Designing an antibody Fv against ChrR

A tryptophan, the only one in the site, lay in a loop between a hydrophobic patch and a cluster of aspartates on the target, the bacterial anti-ECF sigma factor ChrR. All structures here were computed, and every effect on binding was judged from how a structure prediction model rated the interface, with nothing measured.

Target: MTEIVWKRLEDVTPQYVTEGISVCLLWQGKSNSQAMVVEIAPGAKWNGIDSHDDNSEEIFVISGIFNDGLRDYPAGTFIHHPIGSSHIPQSMTGCKLFIFYPAKLSK

Starting Fv: VH: QVQLVQSGAEVKKPGASVKVSCKASGYSTWPFYNNWVRQAPGQGLEWMGEIDSLDGETYYDEKFQGRVTMTRDTSISTAYMELSRLRSDDTAVYYCAREEVLAGYRRMYWGQGTTVTVSS VL: DIQMTQSPSFLSASVGDRVTITCRASQSVYHELAWYQQKPEKAPKRLIYKATNLQSGVPSRFSGSGSGTEFTLTISSLQPEDFATYYCQQTYGSSYTFGQGTKLEIK

Predicted complex (target, then binder):
């Protein structure tokens, strides 16, 4: 039996995954399923190509302007990156995102 | 930073069991899996299985299904791999490897390896 | 199980050479492929994850490419410390199988 998990963002210590990109992990599920708030500092971008081979990526732009290497998305935008897609997350202005990775298909 | 230290070398007879431990030290809050990989003398790497540290769910290579048991004790940051009904071709170095995943970024740490020798 | 075949099994090269090692999967593994370096009597070291992502601390002369069934590890300018055995591993299937290895020796 799993129980309801809840967290206030301000109670989560950010963890940097690369220079300029920090993650507040809110929830961890099976098969690398994760829910988080990601902050991208102005001018920062993902190191390498972010590919989605067995998880989709569900993004909501909380603040600022997010760019996935294809277009700019202002705050209030929802983006679904389907399985099999790839992109380079970045932001010239800085942004804050909610991101959910659904359960991994191969597990 | 995480460091993995495995239990010492073992010599076993055919039919016995061996249980190798892998203790993590250092601080990390990233979600992770523990993997077990073995390497027979002069041979390549062979994945045995993994255990999810969160709930203890295990996934084994079919070759070892029924002979391997992977467990963990979160209170002492230690993962275990037990291999039963040993035979001479189970002689190998057994590695634990911890894979951490956060937002698509991955980190990997390896133990030093544990030599298991199975001889009559 | 998904089988991984590396070529060549053995490679002799000089310092400064550009070296490529290929890995073929028996079925598509999308981008779920890693490359490892192993020196004698040492644990393996992951160089590349998800086909193209360089692990932190790995020199930039290493790069990975490919998707689906065919993948390549490239060393752009071979250094003395690069003489080792290299393995690919797929992490898409239910069993995370390795290739048989490629031993890289100094000419």
């Amino acid at each position: 039996m799993t129980e309801i998990v809840w967290k206030r963002l301000e109670d989560v210590t950010p963890q940097y995954v690369t220079e300029g990109i920090s993650v507040c992990l809110l929830w961890q599920g099976k098969s690398n399923s994760q829910a988080m708030v990601v902050e991208i500092a102005p001018g920062a971008k993902w190191n390498g190509i972010d590919s989605h081979d067995d998880n989709s990526e569900e993004i909501f732009v909380i603040s600022g302007i997010f760019n996935d290497g294809l277009r700019d998305y202002p705050a209030g935008t929802f983006i679904h990156h389907p399985i099999g897609s790839s992109h380079i997350p970045q932001s010239m202005t800085g942004c804050k995102l909610f991101i959910f990775y659904p359960a991994k298909l191969s597990k | 930073q995480v460091q993995l230290v495995q239990s010492g070398a073992e010599v076993k007879k055919p039919g016995a069991s061996v249980k190798v431990s892998c203790k993590a030290s250092g601080y990390s809050t990233w979600p992770f899996y523990n993997n077990w990989v073995r390497q027979a003398p002069g041979q390549g790497l062979e994945w045995m299985g993994e255990i999810d540290s969160l709930d203890g769910e295990t996934y084994y290579d079919e070759k070892f299904q029924g002979r391997v048991t992977m467990t963990r004790d979160t209170s002492i940051s230690t993962a275990y791999m037990e291999l039963s009904r040993l035979r001479s071709d189970d002689t190998a170095v057994y590695y634990c490897a911890r894979e951490e995943v956060l937002a698509g970024y991955r980190r990997m740490y390896w133990g030093q390896g544990t030599t298991v020798t199975v001889s009559s | 199980d998904i089988q991984m075949t590396q070529s060549p099994s053995f490679l002799s090269a000089s310092v400064g050479d550009r070296v490529t090692i290929t890995c073929r999967a028996s079925q598509s593994v999308y981008h779920e492929l890693a490359w490892y370096q192993q020196k004698p009597e040492k644990a393996p070291k992951r160089l590349i994850y998800k086909a193209t992502n360089l692990q932190s601390g790995v020199p930039s002369r290493f790069s990975g490419s490919g998707s689906g069934t065919e993948f390549t590890l490239t060393i752009s300018s071979l250094q003395p410390e690069d003489f080792a055995t290299y393995y690919c591993q797929q992490t898409y299937g239910s069993s995370y199988t390795f290739g048989q290895g490629t031993k890289l020796e100094i000419k």

Residues are numbered sequentially along each chain. Those marked VH or VL belong to the antibody, and all others to the target. Each design was compared with the parent sequence, meaning the best one up to that point.

Design 1. Mutating VH Asp55 to Trp, VH Leu102 to Arg and VH Tyr105 to Ile gave a large predicted loss. In the parent sequence, the CDR-H2 aspartate formed a salt bridge with Lys30. In CDR-H3, the leucine lay against Gln15, Val17, Val23 and Leu25, and the tyrosine against Val17, Thr18 and Trp46. The mutant could not be placed reliably. Arginine on a hydrophobic patch was a plausible cause, but was never tested alone.

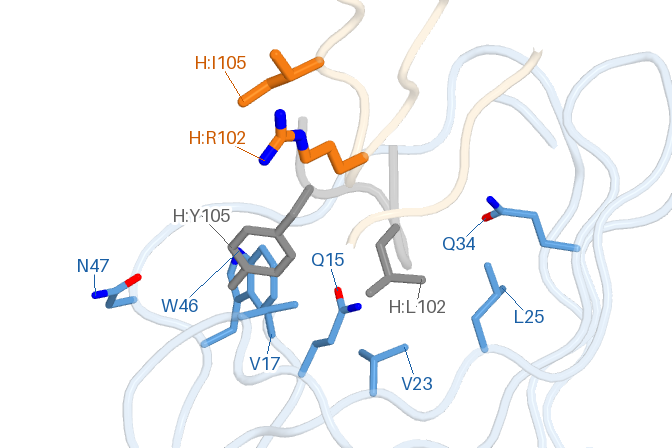
VH Leu102 to Arg and VH Tyr105 to Ile near Val17, Val23, Leu25 and Trp46, with old side chains gray, new ones orange and target residues blue. The close-ups each come from a single predicted structure, whose polar contacts are dashed; some don't hold up in repeat predictions, and the text doesn't count them.

Design 2. VH Tyr105 to Pro was predicted to weaken binding greatly. Besides its packing, the tyrosine had hydrogen-bonded to the Asn47 backbone. No dependable complex emerged for proline, which lacks an amide hydrogen and restricts the backbone, so it may have distorted CDR-H3.

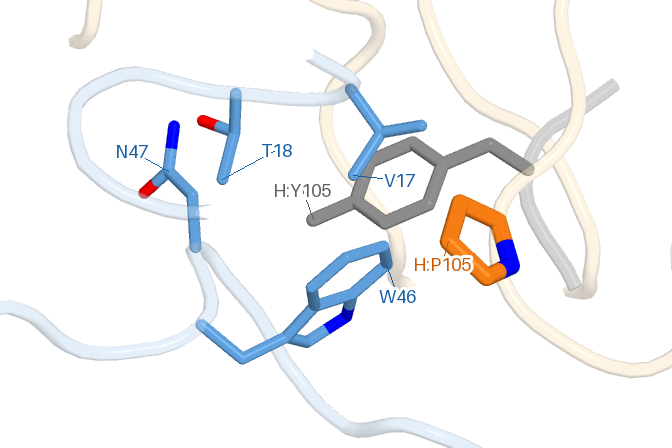
VH Tyr105 to Pro beside target Val17, Thr18, Trp46 and Asn47.

Design 3. The combination of VH Tyr33 to Arg, VL Lys50 to Arg and VL Asn53 to Ile was inferior by the score. The CDR-H1 tyrosine had grazed Ser31 and Asn32, while in CDR-L2 the lysine hydrogen-bonded to the Ser51 backbone and the asparagine brushed Ile49. The new binding geometry was too uncertain to explain the loss.

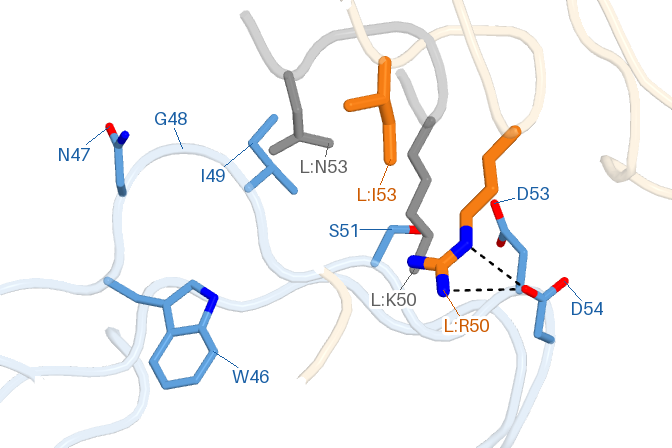
VL Lys50 to Arg and VL Asn53 to Ile near target Trp46, Ile49 and Ser51.

Design 4. VL Glu32 to Asn, in CDR-L1, left predicted binding about unchanged. The glutamate had rested on Asp53, close to its negative charge and that of Asp54, whereas asparagine scarcely reached either. Reduced repulsion may have offset lost packing. The starting Fv remained the parent sequence.

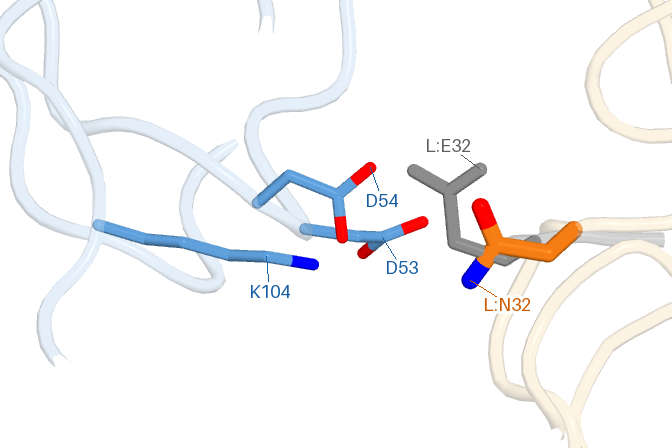
VL Glu32 to Asn opposite target Asp53 and Asp54.

Design 5. VH Thr29 to Tyr, VH Leu54 to Tyr and VL Tyr92 to Trp produced a large predicted gain. In CDR-H1, VH Tyr29 packed against Gln15, replacing threonine's hydrogen bond. In CDR-H2, where leucine had met only Gln28, VH Tyr54 covered Gln28, Gly29 and Lys30 and hydrogen-bonded to the Gln28 backbone. In CDR-L3, VL Trp92 reached Asp53 and Asp54, where tyrosine had made no lasting contact. Elsewhere, VL Asn53 gained a hydrogen bond to the Ile49 backbone. Larger aromatic side chains probably covered more surface, though none could be credited individually. All three entered the parent sequence.

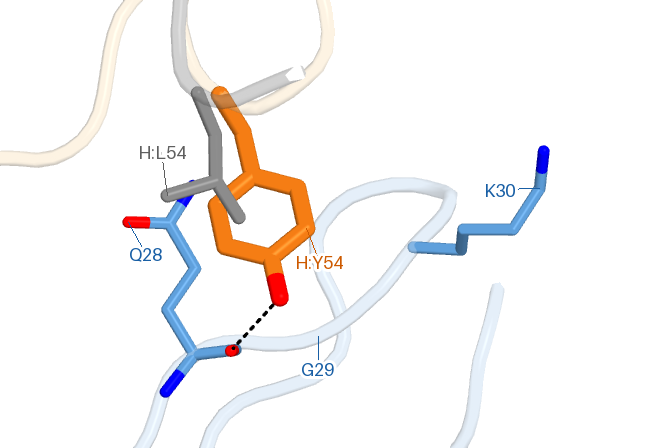
VH Leu54 to Tyr alongside target Gln28, Gly29 and Lys30.

Design 6. A predicted loss followed from VL Lys50 to Ser. Serine was apparently too short to keep lysine's hydrogen bond to the Ser51 backbone, and made no consistent contact. A hydrogen bond between VL Tyr96 and Lys107 also disappeared.

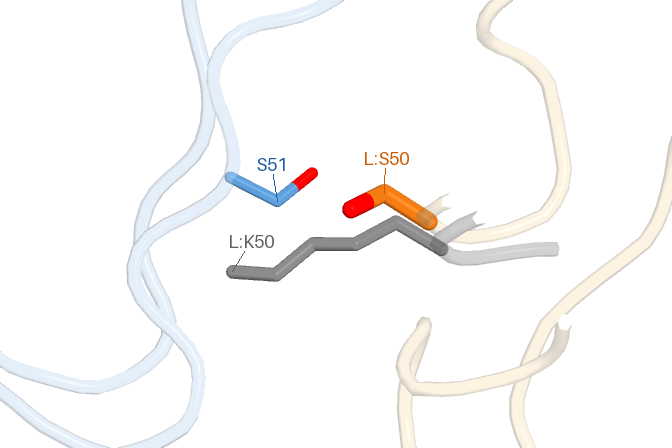
VL Lys50 to Ser near target Ser51.

Design 7. Together, VH Gly104 to Asn and VL Thr52 to Ser were predicted to strengthen binding. The CDR-H3 glycine had only skimmed Trp46, but asparagine packed against Asp50 and hydrogen-bonded to it, as suits an amide beside a carboxylate. The CDR-L2 serine gave up a faint contact with Ile49. Asparagine seemed the likelier contributor, although it was not isolated and other contacts moved: VH Trp30 gained a hydrogen bond to Gln15, and VH Tyr105 lost its bond to Asn47. Both mutations were carried forward.

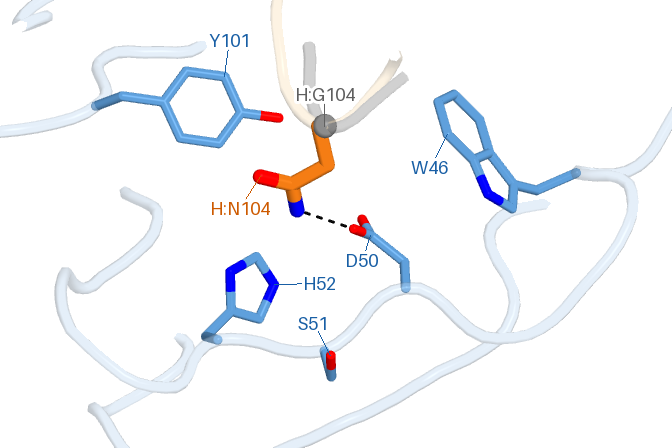
VH Gly104 to Asn among target Trp46, Asp50, Ser51 and His52.

Design 8. With VH Tyr105 to Ala, the design was superior by the score and became the parent sequence. Tyrosine had contacted Val17 and Trp46. Alanine kept only Val17, against which VH Leu102 also packed again. The ring was dispensable in this background, and removing it may have let CDR-H3 settle more closely.

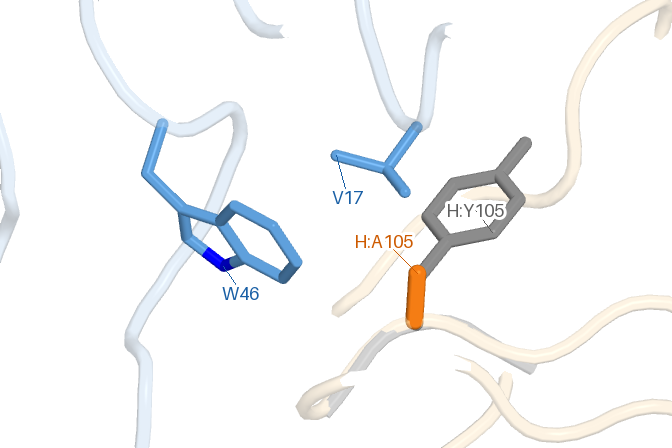
VH Tyr105 to Ala beside target Val17 and Trp46.

Design 9. Pairing VH Ala103 to Thr with VL His31 to Phe brought a large predicted loss. In CDR-H3, threonine kept alanine's backbone hydrogen bond to Gln34 and its packing against Met36 and Tyr101, and added Val23. In CDR-L1, phenylalanine preserved the packing and backbone bond but lost histidine's side-chain hydrogen bond to Asp53. That missing bond, crowding by the branched threonine, or both could have been responsible.

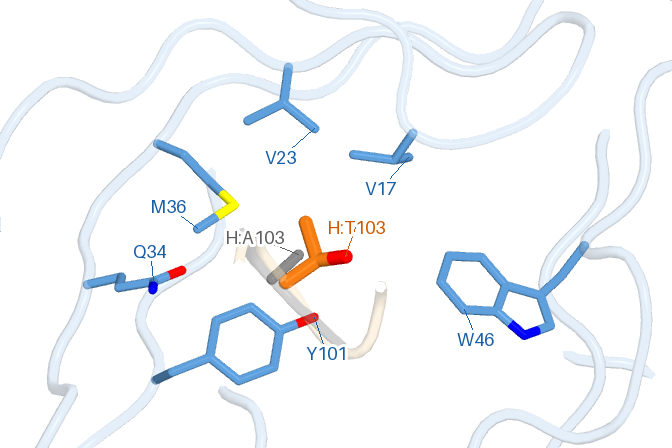
VH Ala103 to Thr among target Val23, Gln34, Met36 and Tyr101.

Design 10. VH Tyr54 to Leu, VH Asn104 to Gly and VL His31 to Arg made a design far inferior by the score. Leucine hardly reached the strand that tyrosine had covered. Glycine gave up the asparagine's hydrogen bonds, which by then involved Asp50, His52 and the Ser51 backbone. Arginine, despite its complementary charge, left Asp53 and lay against Ile49. These losses probably added up.

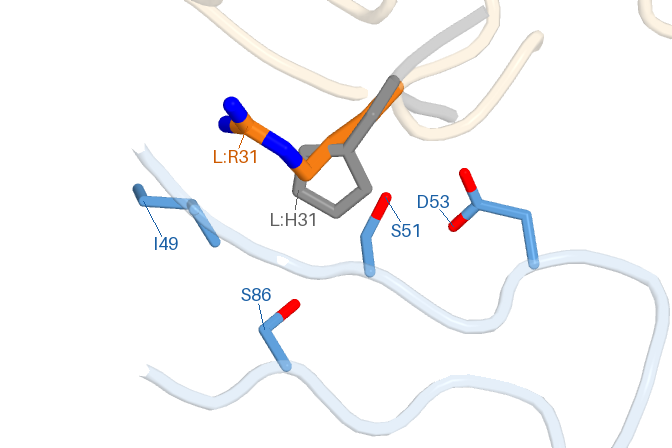
VL His31 to Arg near target Ile49, Ser51 and Asp53.

Design 11. Mutating VH Trp30 to Asn, VH Val101 to Leu and VH Asn104 to Val was predicted to weaken binding. In CDR-H1, VH Asn30 still hydrogen-bonded to Gln15 but lacked tryptophan's packing against Gln15 and Val17. VH Leu101 stayed on Asn32 but lost the backbone bond to Gln34. VH Val104 retained packing against Trp46 and Asp50 without the amide's hydrogen bonds. Each replacement thus did only part of its predecessor's job.

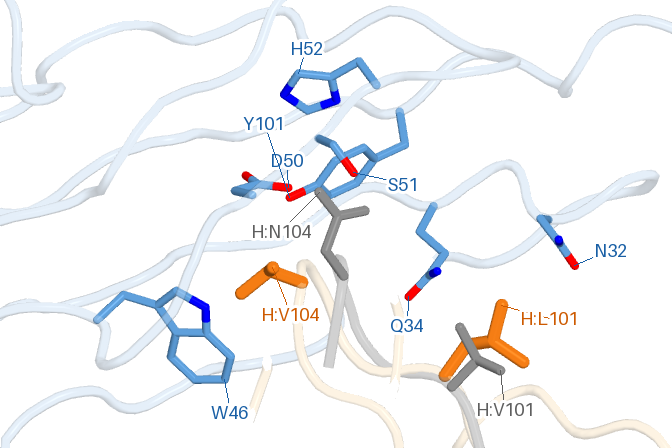
VH Asn104 to Val and VH Val101 to Leu with target Asn32, Gln34, Trp46 and Asp50.

Design 12. VL Ser52 to Leu was about level by the score and was not kept. Leucine packed against Ile49, which serine had at most brushed, but this hydrophobic contact apparently added little.

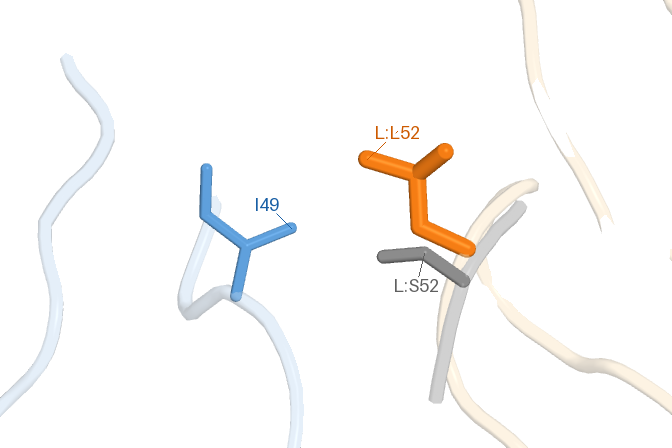
VL Ser52 to Leu next to target Ile49.

Design 13. VL Tyr30 to Arg, in CDR-L1, gave no clear predicted gain or loss, so tyrosine stayed. Both side chains rested on Asp53, and arginine formed no salt bridge, which may explain why its charge did not help.

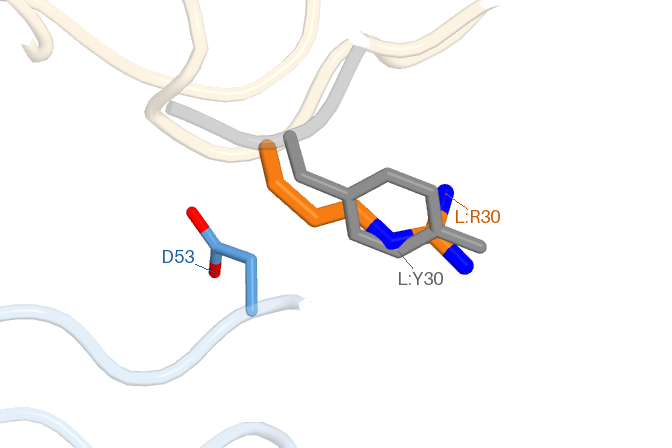
VL Tyr30 to Arg next to target Asp53.

Design 14. VL Tyr49 to Leu with VL Asn53 to Tyr was predicted to weaken binding sharply. Leucine lost the framework tyrosine's light touch on Trp46. VL Tyr53 kept the hydrogen bond to the Ile49 backbone but not the one asparagine had made to Trp46. VH Asn104 also lost its bonds to Ser51 and His52, suggesting that the disturbance spread to CDR-H3.

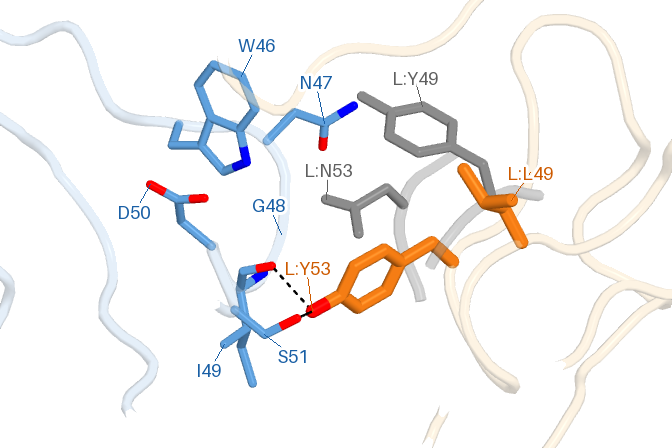
VL Asn53 to Tyr and VL Tyr49 to Leu near target Trp46, Ile49 and Ser51.

Design 15. Combining VL Glu32 to Asp, VL Tyr49 to Arg and VL Trp92 to Tyr caused a large predicted loss. VL Asp32 no longer reached the target, and VL Tyr92 touched Lys107 but not Asp53 or Asp54. VL Arg49 formed salt bridges with those aspartates, yet the Fv shifted, and VH contacts with Gln15, Lys30 and Ser51 were lost. The new charge pairs seemingly could not compensate for the disrupted fit.

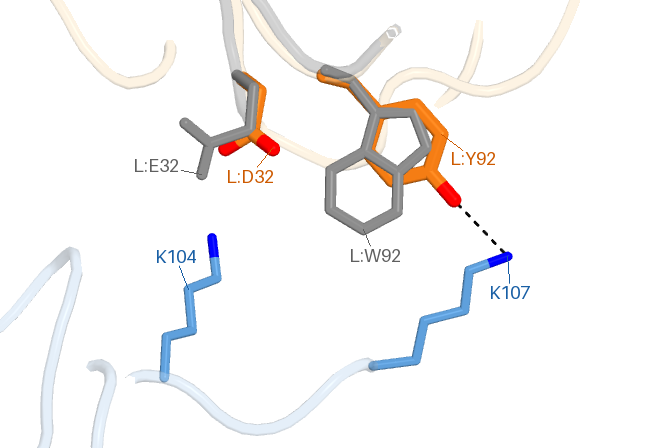
VL Trp92 to Tyr and VL Glu32 to Asp near target Lys104 and Lys107, with the old Fv superimposed on the new pose.

Design 8 was the best overall, far superior to the start by the score and with a confidently predicted interface. It carried VH Tyr29, VH Tyr54, VH Asn104, VH Ala105, VL Ser52 and VL Trp92.

Final Fv: VH: QVQLVQSGAEVKKPGASVKVSCKASGYSYWPFYNNWVRQAPGQGLEWMGEIDSYDGETYYDEKFQGRVTMTRDTSISTAYMELSRLRSDDTAVYYCAREEVLANARRMYWGQGTTVTVSS VL: DIQMTQSPSFLSASVGDRVTITCRASQSVYHELAWYQQKPEKAPKRLIYKASNLQSGVPSRFSGSGSGTEFTLTISSLQPEDFATYYCQQTWGSSYTFGQGTKLEIK

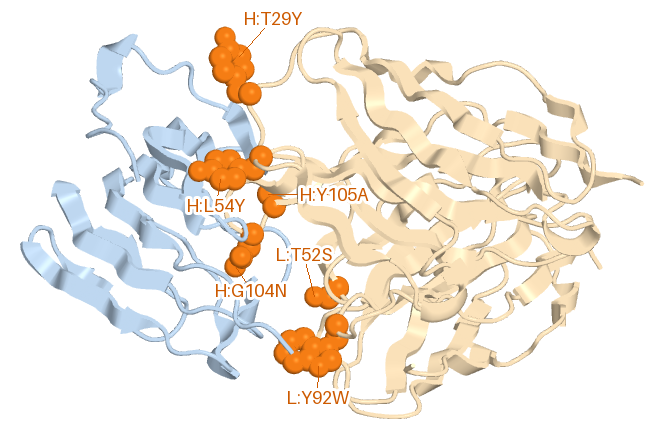
The final complex, with the target pale blue, the Fv pale orange and side chains that differ from the start as orange spheres.

The predictions favored a CDR-H3 that matched both the hydrophobic and polar parts of the site. It offered hydrophobic VH Leu102 to Val17, Val23 and Leu25, backbone hydrogen bonds from VH Val101 and small VH Ala103 to Gln34, and the VH Asn104 amide to Asp50, Ser51 and His52. Around this loop, the favored designs had aromatics at VH 29 and VH 30 over Gln15, at VH 54 along Gln28 to Lys30, and at VL 92 over Asp53 and Asp54. They also kept hydrogen-bonding side chains at VL His31, VL Lys50 and VL Asn53. Single mutations supported alanine at VH 105 and lysine at VL 50, while the other preferences were inferred from grouped mutations.

The predictions argued against proline at VH 105 and shortening VL Lys50 to serine. Less directly, they disfavored charge on the hydrophobic patch and nonpolar replacements for hydrogen-bonding residues. No design that added arginine near the aspartate cluster gave a predicted gain, so fit and well-placed hydrogen bonds appeared to matter more there than opposite charge.